Biochemist: Which surface of the target, a bacterial nuclear transport factor 2 family protein, does this nanobody cover?

Target: MGLDEQVRRVADELEIRNLLARLAQMADDGDLNEYVQLFTEDGSWQGPDGGVRRGRADLLAGAQERRASGIQGPNTNTRHVVTTTVIQLAGDTATGRTYYHYYGNTQGVPEQRTMGVYEDEFRRTAQGWKMARRVIQGPPPP

Starting nanobody: QVQLQESGGGLVQAGGSLRLSCAASGSIGSILRMGWYRQAPGKQREFVAISWAKGDVVAGSVKGRFTISRDNAKNTVYLQMNSLEPEDTAVYYCNVGLKKGSYWGQGTQVTVSA

Modelled complex:
């Protein structure tokens, strides 16, 4: 493996790890129109209840529902923290397995409300790495 | 396959009321959620209301005027729209969430005249 290939693999993994962090921050605090741009146009999301959303318009609707329900978003006193992550690169695709924590009461003594696993697929596009498929395994938010 | 049949749209004067319906049929299995969205000309589609396992939620912009309800025996969701304003003018879309995917209605026009 040449030095150029090694550098590309390190850069790819760092970009994907930043993408994971940005997905959590945008869902919690950011502009949902920017959030859905972190997915591929055909991207999919399967929630803890098993329901699947496909495509950016559908992903946006799901994120809006979660904001309106108070599960996440500004001023909800909640936070997603992504951590323990394993990424496997395969050229222009990648997979990831990430543990996440979901907290409430974040302006006081934070309370862990759920913990789960993201099973992710990523794709390299002309605009960089994007989320192609996310499957959430864990209990639904209380 | 899944079919959604929307009804109840139309033209109404400001201050009036309309009730939208959306009936899901076909290979629907268990329904996880049913909801309403709207899109005014030149604007992005926005959330209006959802009914799901933990209850009903309406958008803040329509709270107190719009009510969502559900008839589970008929797999039908309703949107009762009261005290309508010209700003409520939009195409209203039904959304039904199943385990296998999310399904969108064709949209029904609601026009509120001054």

Structural biologist: Mainly a strand from Gly50 to Arg54 and a helical stretch from Ala57 to Ser69, plus the C-terminal prolines. Numbering is sequential along each chain, with no antibody scheme. All structures and outcomes here are computed predictions, unverified by measurement.

Biochemist: What is the predicted effect of K99D+K100R, in CDR3, on binding?

Structural biologist: Decline. Lys99 grazes target Asp49 through Val52, whereas Asp99 reaches only Gly50 and Gly51. Position 100 gains a hydrogen bond from its backbone to target Arg54. Repulsion between Asp99 and Asp49 may outweigh that, though the changes aren't separated.

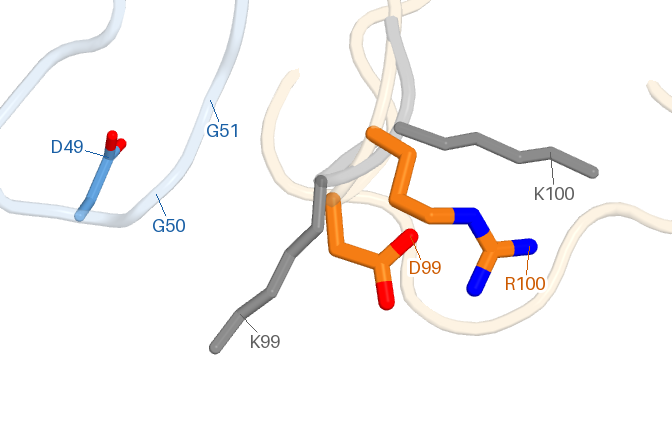
K99D+K100R near target Asp49, Gly50 and Gly51, with old side chains gray, new ones orange and target residues blue. In every panel, a dashed line is a polar contact in that particular model; the discussion ignores those that don't recur across predictions.

Biochemist: Which way is R33Y+N95F expected to move binding?

Structural biologist: Sharply downward, with no reliable pose. In the baseline, CDR1's Arg33 forms a salt bridge with target Glu65 and lies against target Arg53 despite their like charges. CDR3's Asn95 hydrogen-bonds to Arg53. Two aromatic rings may suit this charged patch poorly.

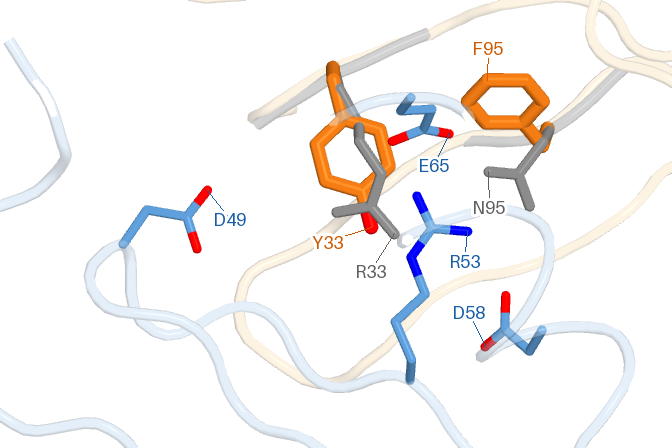
R33Y+N95F overlaid on the baseline pose, with target Asp49, Arg53, Asp58 and Glu65.

Biochemist: Does R33H+S102N weaken or strengthen the modelled grip?

Structural biologist: Weakens it greatly, leaving the placement uncertain. CDR3's Ser102 pairs backbones with target Val52 and hydrogen-bonds to Asp58. Asparagine may fit badly there, while histidine lacks arginine's reach and dependable charge.

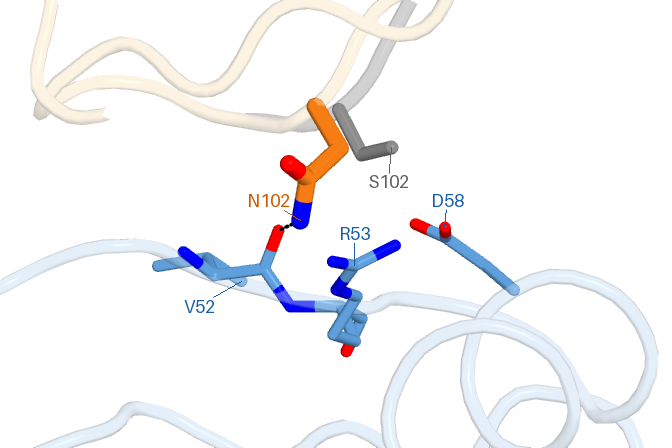
S102N beside target Val52, Arg53 and Asp58.

Biochemist: What is the predicted consequence of R33G+G101S?

Structural biologist: Steep decline, without a credible pose. Gly101 in CDR3 only skims target Val52 and Arg54. Losing the Arg33 side chain seems the likelier cause, although serine could restrict the loop.

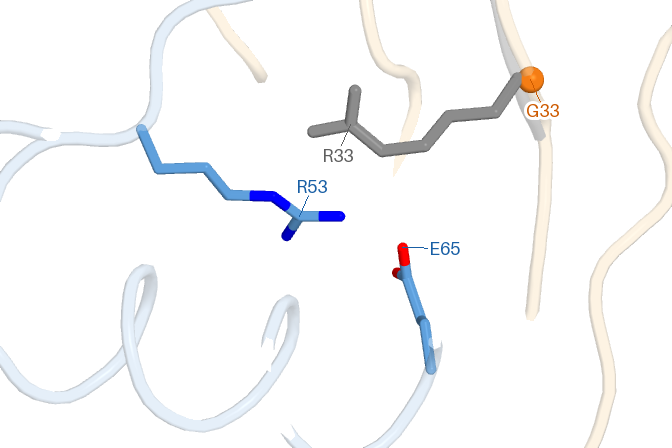
R33G superimposed on the baseline pose, near target Arg53 and Glu65.

Biochemist: Where does V57S+S102E take computed binding?

Structural biologist: Far downward; the complex is no longer well defined. CDR2's Val57 rests on target Ala68 and Ser69. Serine offers less nonpolar surface, and Glu102 would bring negative charge toward target Asp58. Either could hurt.

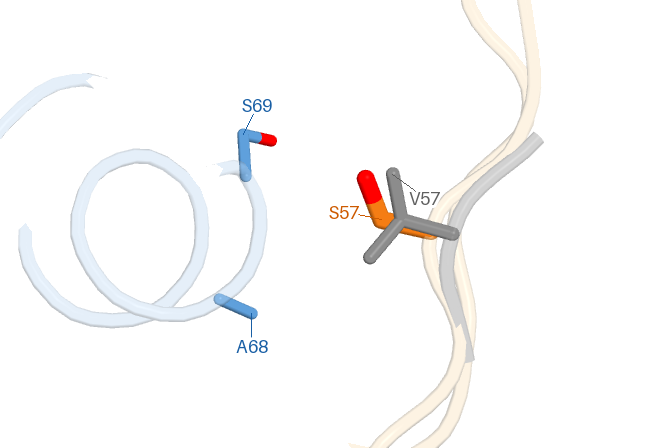
V57S placed on the baseline pose, beside target Ala68 and Ser69.

Biochemist: Is the predicted hold weaker or stronger with R33Q alone?

Structural biologist: Much weaker, with no trustworthy pose. This mutant isolates position 33. Glutamine can hydrogen-bond but is shorter and neutral, so arginine's charge or reach apparently matters.

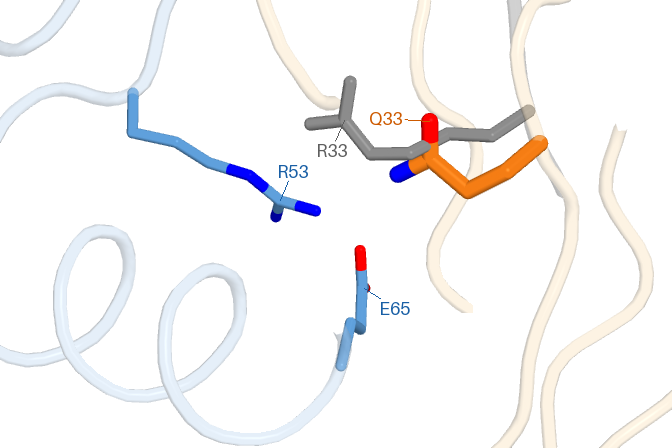
R33Q with target Arg53 and Glu65.

Biochemist: What is the computed verdict on L32K+I50A?

Structural biologist: Major decline, and no dependable placement. CDR1's Leu32 lightly touches target Asp49 through Gly51, and CDR2's Ile50 leans on Glu65. Both changes sacrifice branched hydrophobic side chains, so I can't apportion blame.

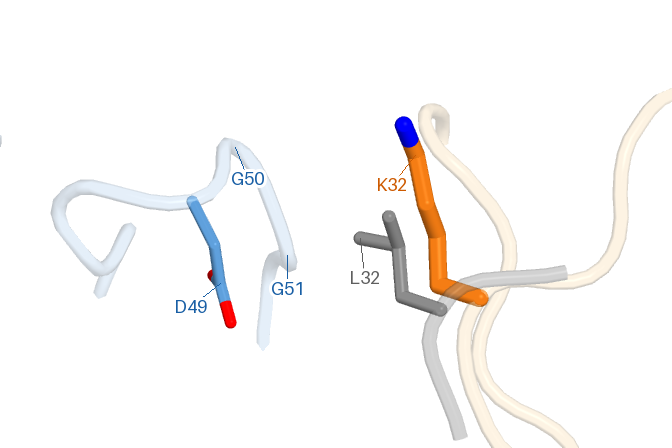
L32K near target Asp49, Gly50 and Gly51.

Biochemist: In what direction should R33I+S102R move binding?

Structural biologist: Steeply downward in the prediction, with the pose unresolved. Isoleucine cannot form a salt bridge with target Glu65. Arg102 could in principle pair with Asp58, but might crowd target Arg53.

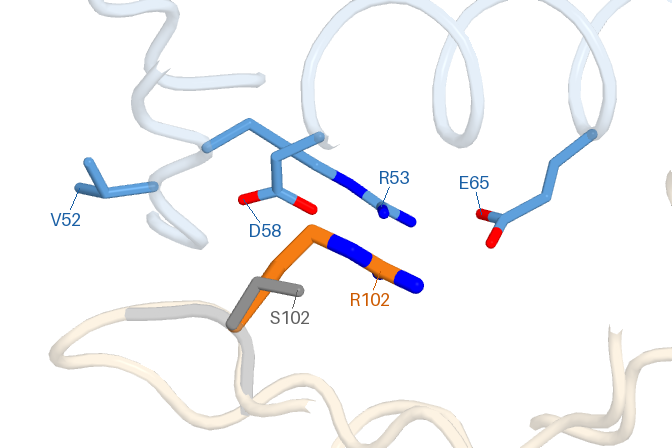
S102R laid onto the baseline pose, among target Val52, Arg53, Asp58 and Glu65.

Biochemist: Does R33V+G101Q loosen or tighten the modelled grip?

Structural biologist: Loosens it greatly, and no convincing pose emerges. Short, neutral valine cannot mimic Arg33's contact with target Glu65, which may mask whatever Gln101 does.

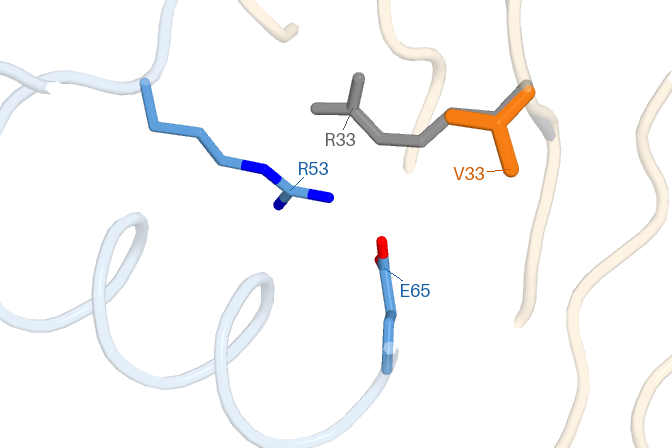
R33V overlaid on the baseline pose, facing target Arg53 and Glu65.

Biochemist: What is predicted for I50V+K54R?

Structural biologist: Improvement. Val50, one carbon smaller, still meets target Glu65. CDR2's Lys54 lies against target Pro142 and hydrogen-bonds to the Pro141 and Pro142 backbone; its arginine replacement contacts Ile71 instead. That exchange doesn't clearly explain the gain, and neither change is isolated. Both enter the baseline.

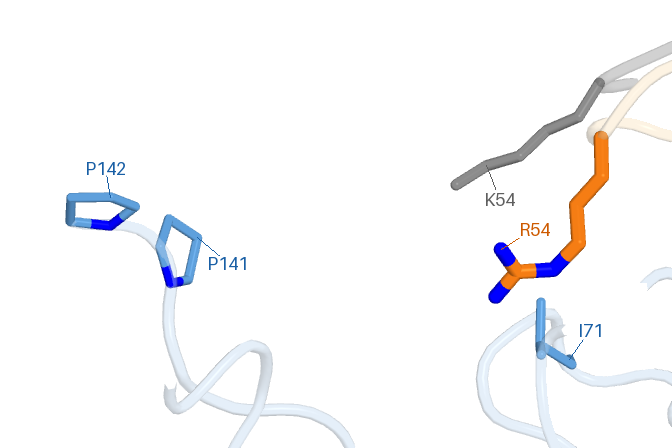
K54R with target Ile71, Pro141 and Pro142.

Biochemist: Which way does R33E+V50R shift expected binding?

Structural biologist: Far downward, with no reliable pose. Glu33 would probably repel target Glu65. Arg50 might supply a replacement charge, but could be too bulky for valine's place against the helix.

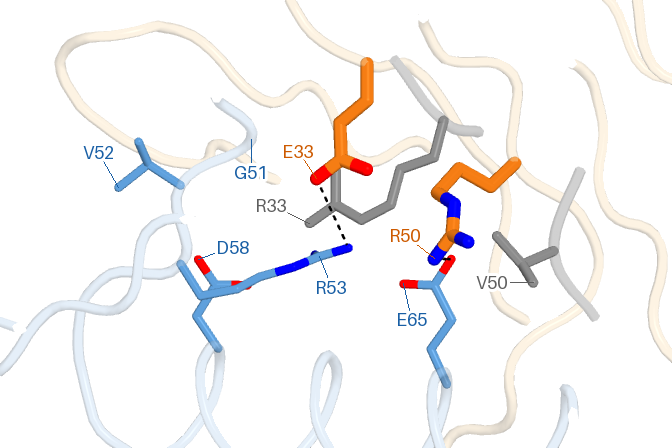
R33E+V50R near target Gly51, Val52, Arg53, Asp58 and Glu65.

Biochemist: Does R54V+N95T weaken or strengthen the predicted hold?

Structural biologist: Weakens it severely. The nanobody's Arg54 touches target Ile71 and Asn95 bonds to Arg53, but neither replacement keeps a steady contact, perhaps for lack of reach. Also lost are Phe47 against target Gln64, Trp52 against Ser69, and Ser102's backbone pairing with Val52.

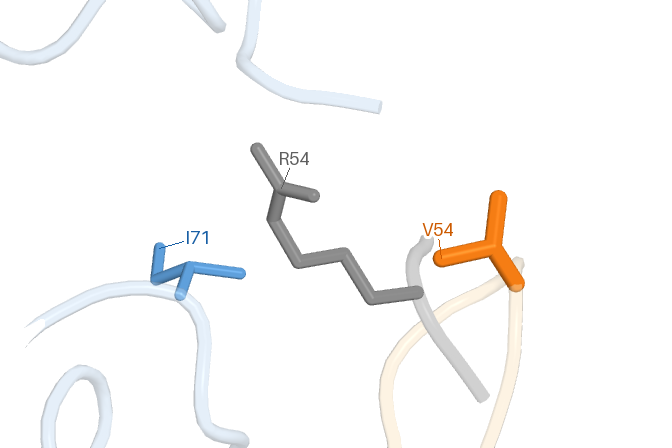
R54V near target Ile71.

Biochemist: What is the modelled consequence of S102P?

Structural biologist: Sharp decline, leaving the pose in doubt. Baseline Ser102 hydrogen-bonds to target Arg53 and Asp58 and pairs backbones with Val52. Proline has neither a hydroxyl nor a backbone NH, and it constrains the loop, which likely disrupts this network.

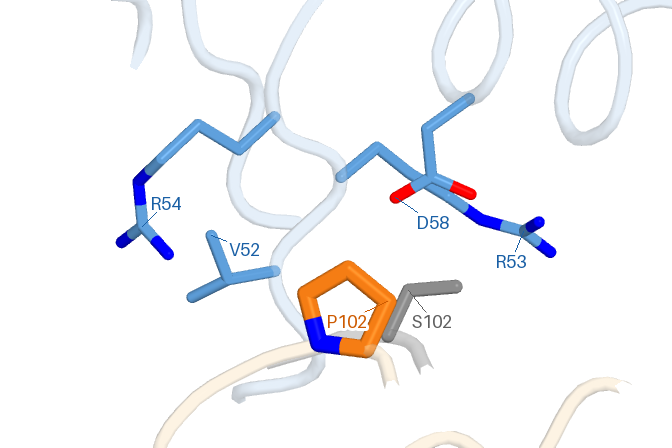
S102P beside target Val52, Arg53, Arg54 and Asp58.

Biochemist: Where does V50Y send predicted binding?

Structural biologist: A long way down. Tyrosine still touches target Glu65, but the nanobody's Trp52 leaves Ser69 and its Arg54 leaves Ile71. The large ring may push CDR2 away.

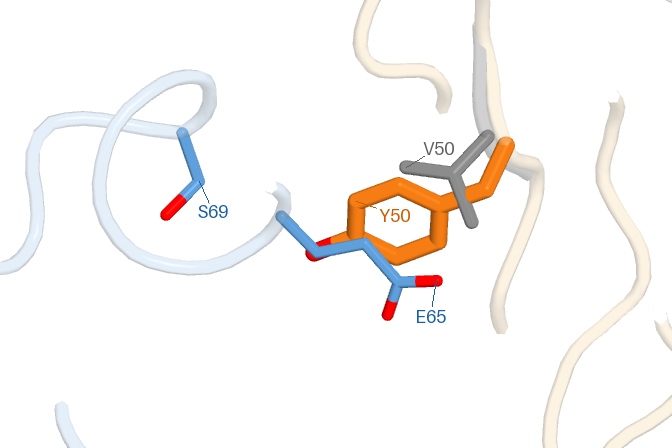
V50Y with target Glu65 and Ser69.

Biochemist: Is the computed grip weaker or stronger with L32D?

Structural biologist: Far weaker, without a credible placement. Leu32 makes only glancing contact around target Asp49, but aspartate could repel that residue or unsettle CDR1.

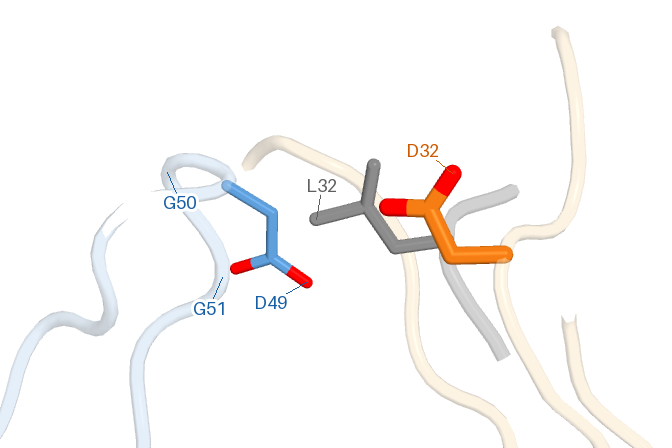
L32D near target Asp49, Gly50 and Gly51.

Biochemist: A verdict on the predicted effect of L98G?

Structural biologist: Improvement. CDR3's Leu98 merely brushes target Gly51 and Val52, whereas Gly98 pairs backbones with Val52, perhaps because glycine lets the loop approach closer. Leu32 settles against target Asp49, Lys99 against Gly50, and Arg33 bonds to Val52's backbone. Ser102's pairing with Val52 and Arg33's salt bridge with Glu65 disappear, so that bridge alone cannot explain arginine's value. This change joins the baseline.

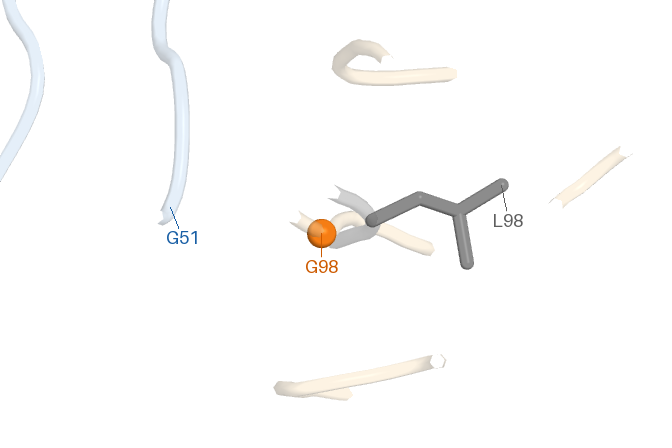
L98G beside target Gly51.

Biochemist: In what direction does G97I move modelled binding?

Structural biologist: Upward, so it is kept. Gly97 in CDR3 has no stable contact, while Ile97 lies against target Gly51 and Arg53. Arg33 leaves Arg53 and the Val52 backbone, forming salt bridges with Asp49 and Glu65, and framework Tyr37 gains a hydrogen bond to Arg53. Isoleucine plausibly fills a gap and helps separate the two positive charges.

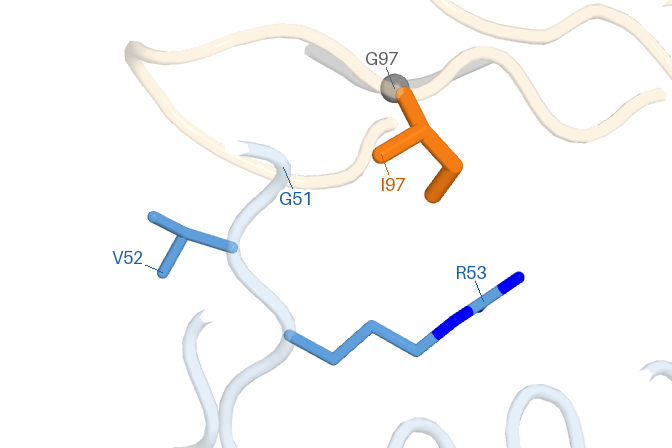
G97I with target Gly51, Val52 and Arg53.

Biochemist: Which design is best overall?

Structural biologist: The one carrying I50V+K54R+G97I+L98G, predicted to bind far better than the start, with a confidently modelled interface.

Its sequence: QVQLQESGGGLVQAGGSLRLSCAASGSIGSILRMGWYRQAPGKQREFVAVSWARGDVVAGSVKGRFTISRDNAKNTVYLQMNSLEPEDTAVYYCNVIGKKGSYWGQGTQVTVSA

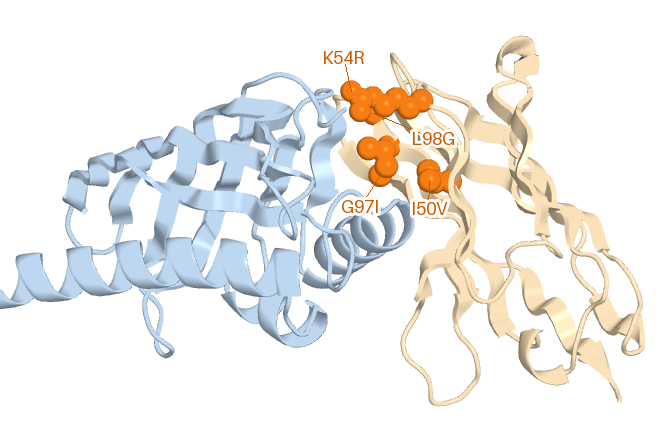
The final complex, target pale blue and nanobody pale orange, with side chains that differ from the start as orange spheres.

Biochemist: So what does this target want from a binder?

Structural biologist: Along its strand, the predictions favor close backbone pairing, with Gly98 and Ser102 both meeting target Val52 in the final model. They favor hydrophobic Ile97 against target Gly51 and Arg53, and hydrogen-bonding Asn95 and Tyr37 around Arg53. Long, positive Arg33 spans target Asp49 and Glu65, with Leu32 beside Asp49.

On the helix, they favor compact nonpolar side chains: Val50 against target Glu65, and Val57 against Ala68 and Ser69. The framework contributes too, though it is never varied: Phe47 covers target Gln64, Glu65 and Ala68, Trp104 bonds to Asp58, and Gln44 bonds to Asn33. The nanobody's Arg54 ends up at the terminal prolines, though its partners vary between models.

The predictions argue against replacing Arg33, or putting aspartate at 32, tyrosine at 50 or proline at 102. Acids at 99 and 102 also look unfavorable, but that evidence comes only from double mutants.